Nanobody variants against a cyanobacterial MSMEG_0570 family protein

The surface covered by the nanobody consisted mainly of β-strands and adjoining loops, with a mixture of acidic, polar and hydrophobic side chains. It belonged to the MSMEG_0570 family nitrogen starvation response protein from Cyanophyceae. Every structure and binding outcome described here came from calculation, and none was measured experimentally.

Target sequence: MPAVTFDIVWPDGSQDQFYSPSTVVHDYFQVGQGYALADFVHRSQTALTLASKRVEQRYGSPCSLALRQLQRVEQKASTFMDQPNAQVTILANDH

Starting nanobody sequence: QLQLVESGGGLVQAGGSLRLSCTASGRSHRMGWFRQGPGKEREFVALISRKDGTTYYADSVKGRFTISRDNAKNTLYLQMNSLKSEDTAVYYCAAYIKRSSSEKNKYYWGKGTRVTVSS

Residues were numbered sequentially along each chain, without an antibody numbering scheme. Each design was made from the running best and compared with it. The starting nanobody, which was the first running best, could not be placed reliably on the target.

1. The mutation p.Arg30Asp, in the binder's first complementarity-determining region (CDR1), was predicted to bind worse. It replaced a long, positive side chain with a short, negative one. Acidic groups on the target might have repelled the aspartate, but neither design had a dependable pose in which to check that idea. Arg30 was retained.

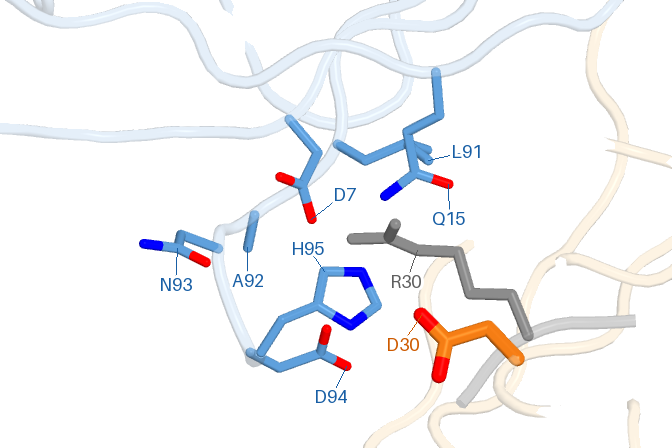
Binder mutation p.Arg30Asp, with the old side chain in gray, the new one in orange and target residues, including Asp7, Gln15 and Asp94, in blue. Each close-up shows one of several predicted models, with close polar atoms joined by dashes; the discussion ignores those that don't recur across predictions.

2. The calculation disfavored p.Leu47Phe, on the binder strand leading into CDR2. The position stayed hydrophobic but exchanged a branched aliphatic group for a larger, flat ring. The binding geometry was uncertain both before and after, so no contact could account for the result, and Leu47 stayed.

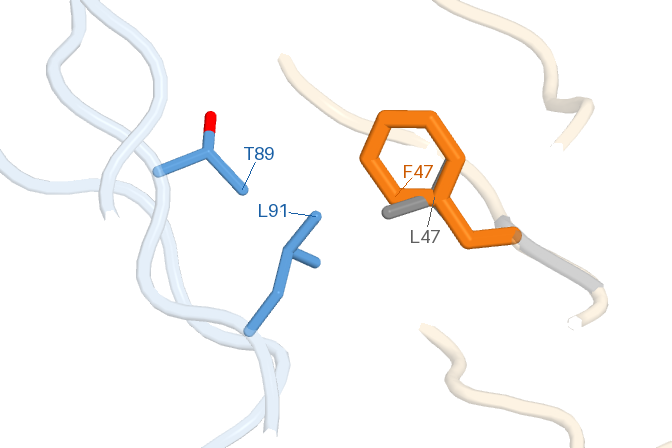
Binder mutation p.Leu47Phe with target Thr89 and Leu91, the old binder superimposed on the new pose.

3. Near the start of CDR3, p.Tyr96Leu was inferior by the score. Leucine kept some hydrophobic bulk while giving up the aromatic ring and its hydroxyl. The complex again could not be modelled with confidence, which left the cause open. The starting sequence remained the running best.

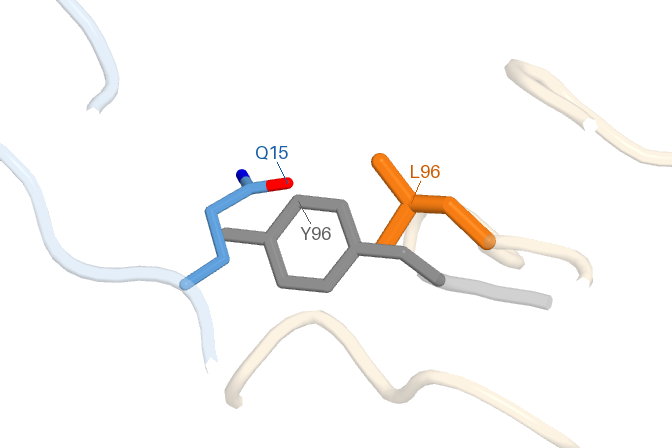
Binder mutation p.Tyr96Leu, shown with target Gln15.

4. The design carrying p.Tyr107His, toward the end of CDR3, was predicted to bind better. A defined pose emerged, in which binder His107 lay against target Ser14 and Gln15 and hydrogen-bonded to the Gln15 backbone. The smaller ring, with nitrogens able to donate or accept hydrogen bonds, may have fitted beside this strand more easily than tyrosine. This design became the running best.

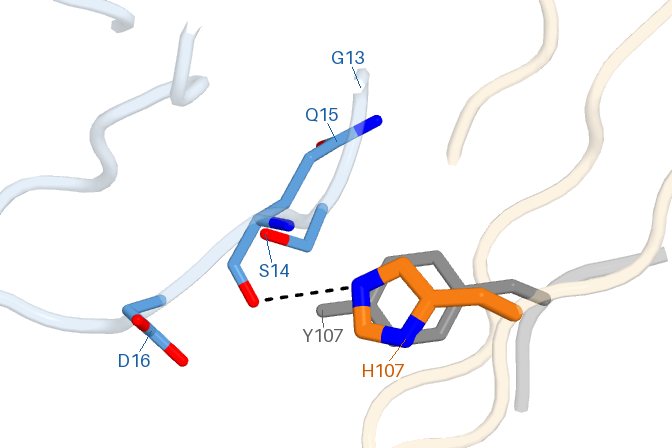
Binder mutation p.Tyr107His beside target Gly13, Ser14, Gln15 and Asp16.

5. In CDR2, p.Lys51Tyr left predicted binding about the same. Binder Lys51 had rested on target His95 and hydrogen-bonded to its backbone, whereas the tyrosine only grazed target Asp94. Elsewhere, binder Tyr96 gained a hydrogen bond to the target Gly13 backbone. Against that, the binder lost the packing of Leu47 on target Val9, the salt bridge from Lys98 to target Asp7 and the bond from His107 to target Gln15. The contacts did not readily explain why these losses cost so little. The mutation was not kept.

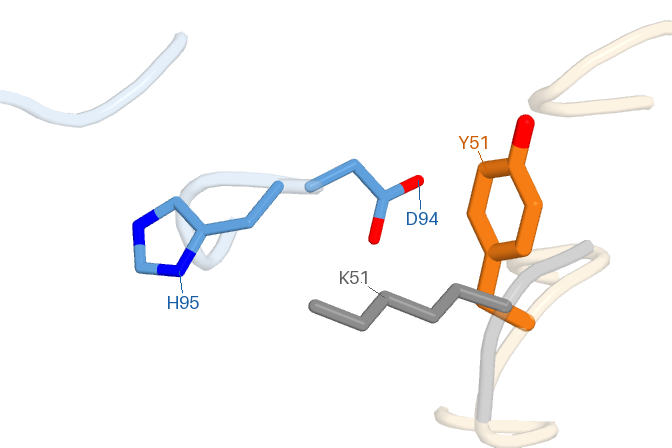
Binder mutation p.Lys51Tyr with target Asp94 and His95.

6. Also in CDR2, p.Ser49Tyr was computed to be strongly unfavorable. Binder Ser49 had made a hydrogen bond to target Asp94, and with tyrosine the nanobody no longer had a reliable placement. Both side chains carry a hydroxyl, but tyrosine holds it much farther out on a bulky ring, probably too far for this close approach. Ser49 was retained.

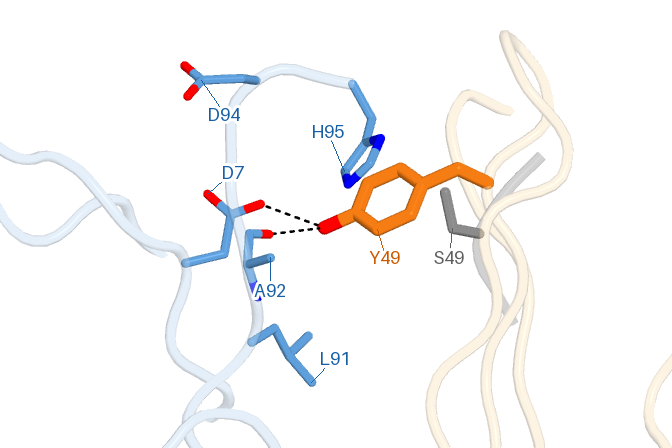
Binder mutation p.Ser49Tyr with target Asp7, Leu91, Ala92, Asp94 and His95.

7. The mutation p.Tyr56Met, on the strand following CDR2, was predicted to bind far worse. Binder Tyr56 had packed against target Gly32 and Leu91 and hydrogen-bonded to the backbone of target Ala92. The methionine design gave no trustworthy pose. A flexible thioether plausibly replaced neither the flat packing surface nor the hydroxyl, and the running best was unchanged.

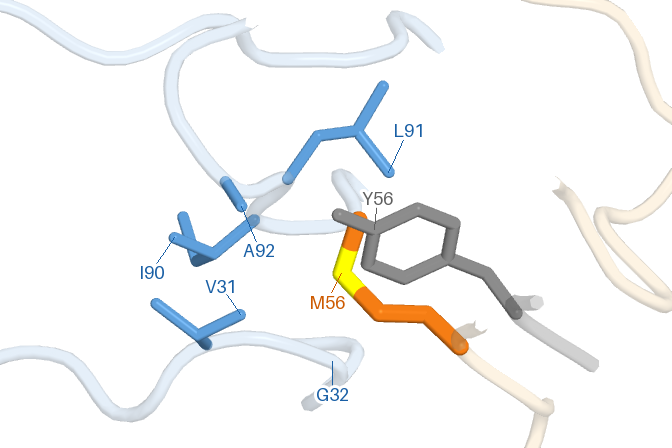
Binder mutation p.Tyr56Met with target Val31, Gly32, Ile90, Leu91 and Ala92.

8. In CDR3, p.Lys104Thr was strongly favored by the calculation. Binder Lys104 had made no consistent contact, while threonine hydrogen-bonded to target Asp16. Binder Asn105 gained a main-chain hydrogen bond with target Gln15, and binder Tyr96 settled against target Gly13 and bonded to its backbone, although His107 lost its bond to target Gln15. Threonine is β-branched and suits extended chain, so it may have helped align this part of the loop with the target strand. Thr104 was carried forward alongside His107.

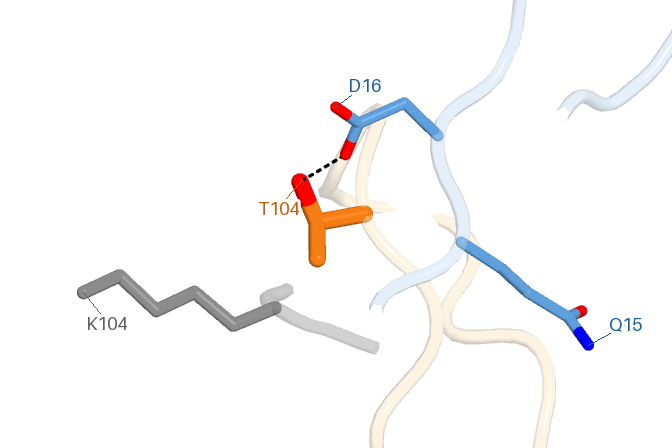
Binder mutation p.Lys104Thr with target Gln15 and Asp16, the old binder superimposed on the new pose.

9. The design with p.Lys98Phe, earlier in CDR3, was superior by the score. Binder Lys98 had only brushed target Asp7, Asn93 and Asp94, whereas phenylalanine packed against target Asp94 and His95. Binder Arg30 also gained packing on Asp94, while binder Asn105 lost its hydrogen bonds and packing with target Gln15. Despite the nearby acids, a ring in close contact appeared more useful than a loosely engaged positive charge. Phe98 joined the running best.

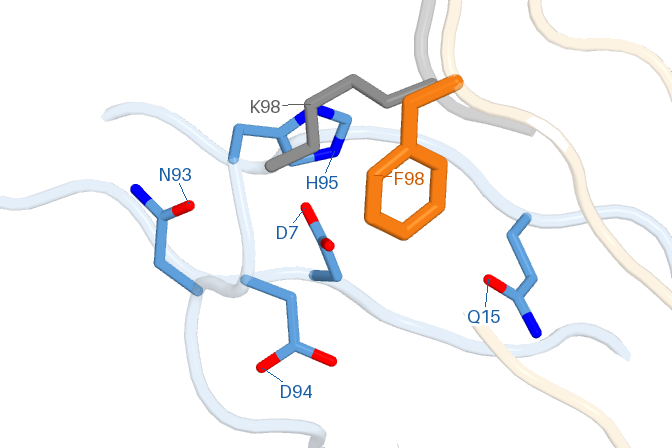
Binder mutation p.Lys98Phe with target Asp7, Gln15, Asn93, Asp94 and His95.

10. Back on the strand after CDR2, p.Tyr56Arg was heavily disfavored by the calculation. The tyrosine had still covered target Gly32 and Leu91 and bonded to the Ala92 backbone, and without it the pose became uncertain. Arginine can donate hydrogen bonds, and methionine in design 7 had offered hydrophobic surface, yet neither sufficed. This suggested a need for both features on a rigid ring, and Tyr56 stayed.

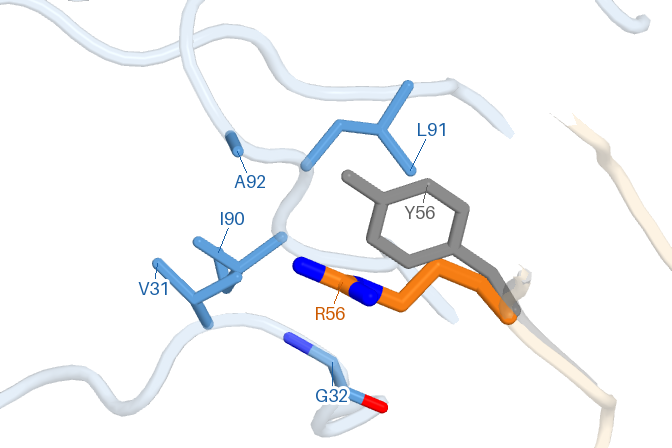
Binder mutation p.Tyr56Arg with target residues including Gly32, Leu91 and Ala92, the variant superimposed on the earlier design's pose.

11. The CDR3 mutation p.Tyr96Leu, repeated in the current background, was again predicted to bind worse. Leucine preserved the packing on target Gln15 but lost tyrosine's packing and backbone hydrogen bond at target Gly13. Binder Arg42 and His107 gained bonds to the backbones of target Asp12 and Gln15, respectively. Target Asp94 lost its packing with binder Arg30, along with an unfavorable approach by binder Asp52. The lost hold on Gly13 probably helped outweigh the gains, and Tyr96 was kept.

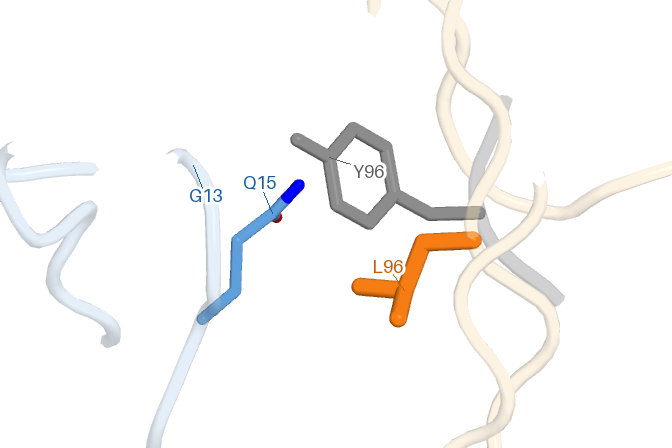
Binder mutation p.Tyr96Leu with target Gly13 and Gln15.

12. In CDR1, p.Arg30Tyr was far inferior by the score. Binder Arg30 had formed salt bridges with target Asp7 and Asp94 and packed against both, as well as Leu91. It had also hydrogen-bonded to target Gln15 and the Ala92 backbone. The tyrosine design could not be positioned with confidence, presumably because a neutral phenol could not reproduce the charge and spread of donors of a guanidinium group. Arg30 remained.

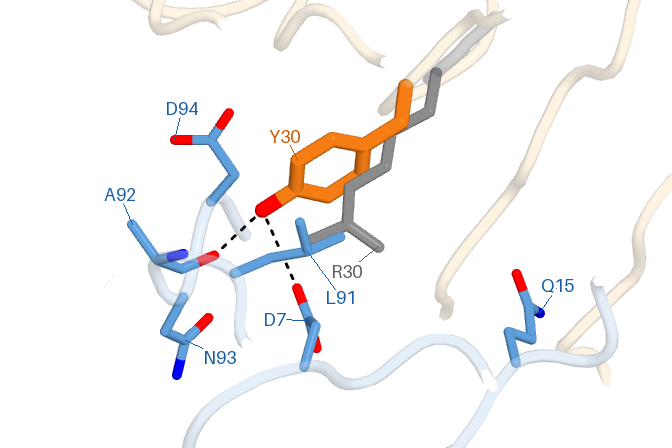
Binder mutation p.Arg30Tyr with target Asp7, Gln15, Leu91, Ala92, Asn93 and Asp94.

13. The CDR3 mutation p.Asn105Ser was computed to be favorable. Binder Asn105 had been left with only a marginal contact to target His95, and serine restored the backbone-to-backbone hydrogen bond with target Gln15. Binder Glu103 gained a similar bond with target Gln17 and packed against target Arg72, and the bond from binder Thr104 to target Asp16 reappeared. Because serine bonded through its main chain, the benefit probably came from how the loop lay along the strand. This design became the running best.

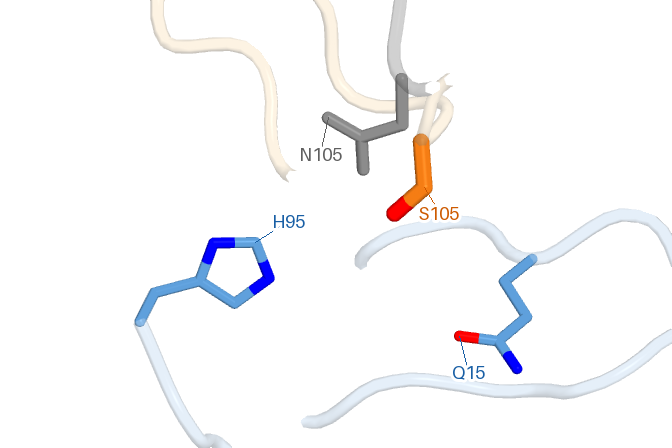
Binder mutation p.Asn105Ser with target Gln15 and His95.

14. In the same stretch of CDR3, p.Glu103Phe was predicted to bind worse. Both residues made the main-chain hydrogen bond with target Gln17 and lay against Arg72 on a target helix, so the contacts alone did not explain the difference. Glutamate may have offered longer-range attraction to the arginine, or tolerated solvent better. Glu103 was retained.

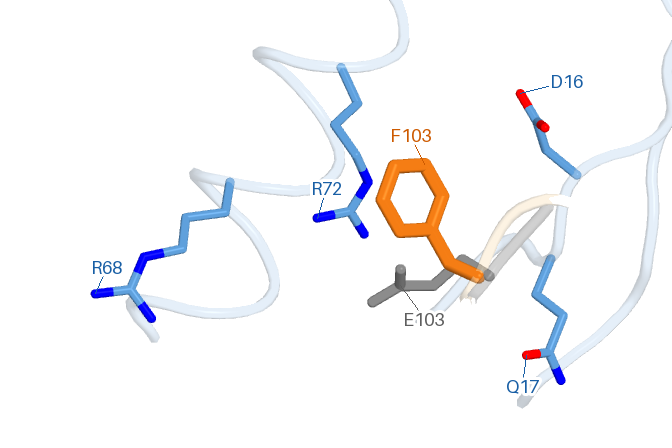
Binder mutation p.Glu103Phe with target Asp16, Gln17, Arg68 and Arg72.

15. The calculation was essentially indifferent to p.Ser105His. Histidine kept the main-chain bond with target Gln15, added packing on target Asp7 and Gln15, and hydrogen-bonded to Asp7. Binder Lys51 gained a bond to the target His95 backbone, while binder Arg30 lost its packing on target Asp94. Since serine and histidine fared alike, their shared backbone pairing seemed to matter more than side-chain size. The running best kept Ser105.

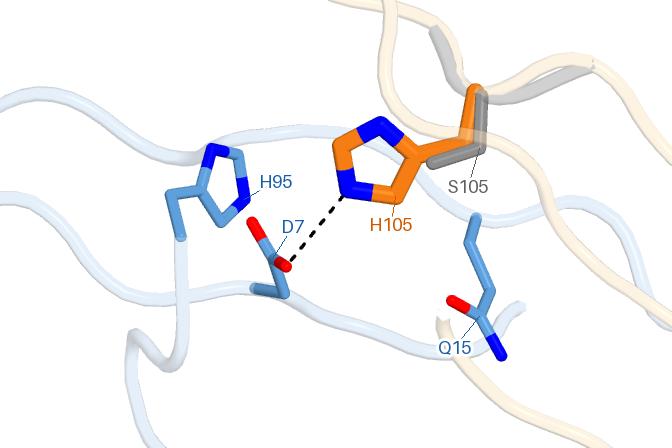
Binder mutation p.Ser105His with target Asp7, Gln15 and His95.

16. With p.Arg30Ser in CDR1, the design was predicted to bind far worse. Arginine had bridged target Asp7 and Asp94 while reaching Gln15, Leu91 and Ala92, and the serine design had no dependable pose. Acidic, aromatic and small polar replacements had now all been disfavored, which suggested that the site called for both reach and positive charge. The mutation was not kept.

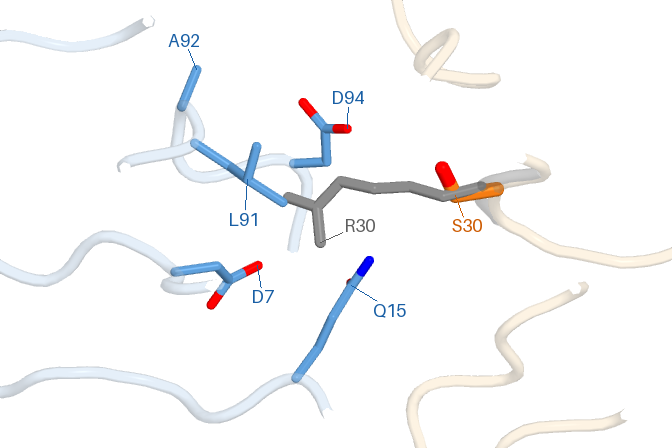
Binder mutation p.Arg30Ser with target residues including Asp7, Gln15 and Asp94, the variant superimposed on the earlier design's pose.

The overall best was design 13, which combined p.Lys98Phe, p.Lys104Thr, p.Asn105Ser and p.Tyr107His, all in CDR3. It was predicted to bind far better than the starting nanobody, and its interface was modelled with confidence.

Final nanobody sequence: QLQLVESGGGLVQAGGSLRLSCTASGRSHRMGWFRQGPGKEREFVALISRKDGTTYYADSVKGRFTISRDNAKNTLYLQMNSLKSEDTAVYYCAAYIFRSSSETSKHYWGKGTRVTVSS

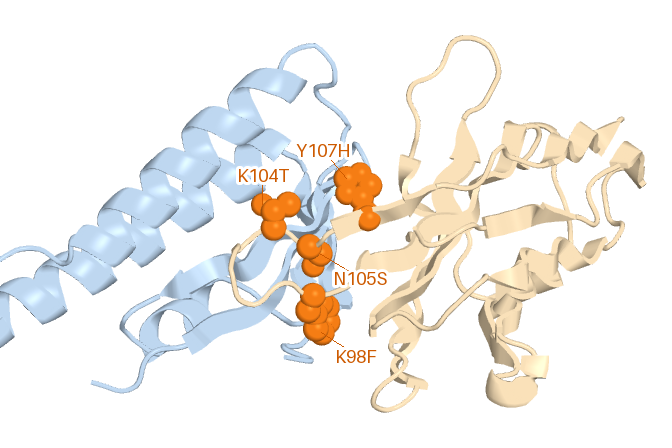
The whole final complex, with the target in pale blue, the binder in pale orange and side chains that differ from the start as orange spheres.

Around target Asp7 and Asp94, the predictions favored a long, positive side chain at binder position 30, supported by the small hydroxyl of Ser49 and the ring of Phe98. They also favored tyrosines that combined packing with a hydrogen bond to the target backbone: binder Tyr56 at target Gly32, Leu91 and Ala92, and binder Tyr96 at target Gly13. Binder Phe34, Phe44, Leu47 and Trp109 supplied further packing, though only Leu47 among them was varied.

Along target Ser14 to Gln17, the predictions favored a CDR3 that paired with the strand through its main chain. The preferred binder residues were glutamate at 103, threonine at 104, serine or histidine at 105, and histidine at 107. The calculations argued most strongly against replacing binder Arg30 or Tyr56 and against a bulky ring at position 49. They also disfavored leucine at 96 and phenylalanine at 47 or 103. Even near target acids, loosely engaged lysines at binder positions 98 and 104 were computed to be inferior to neutral side chains that made a definite contact.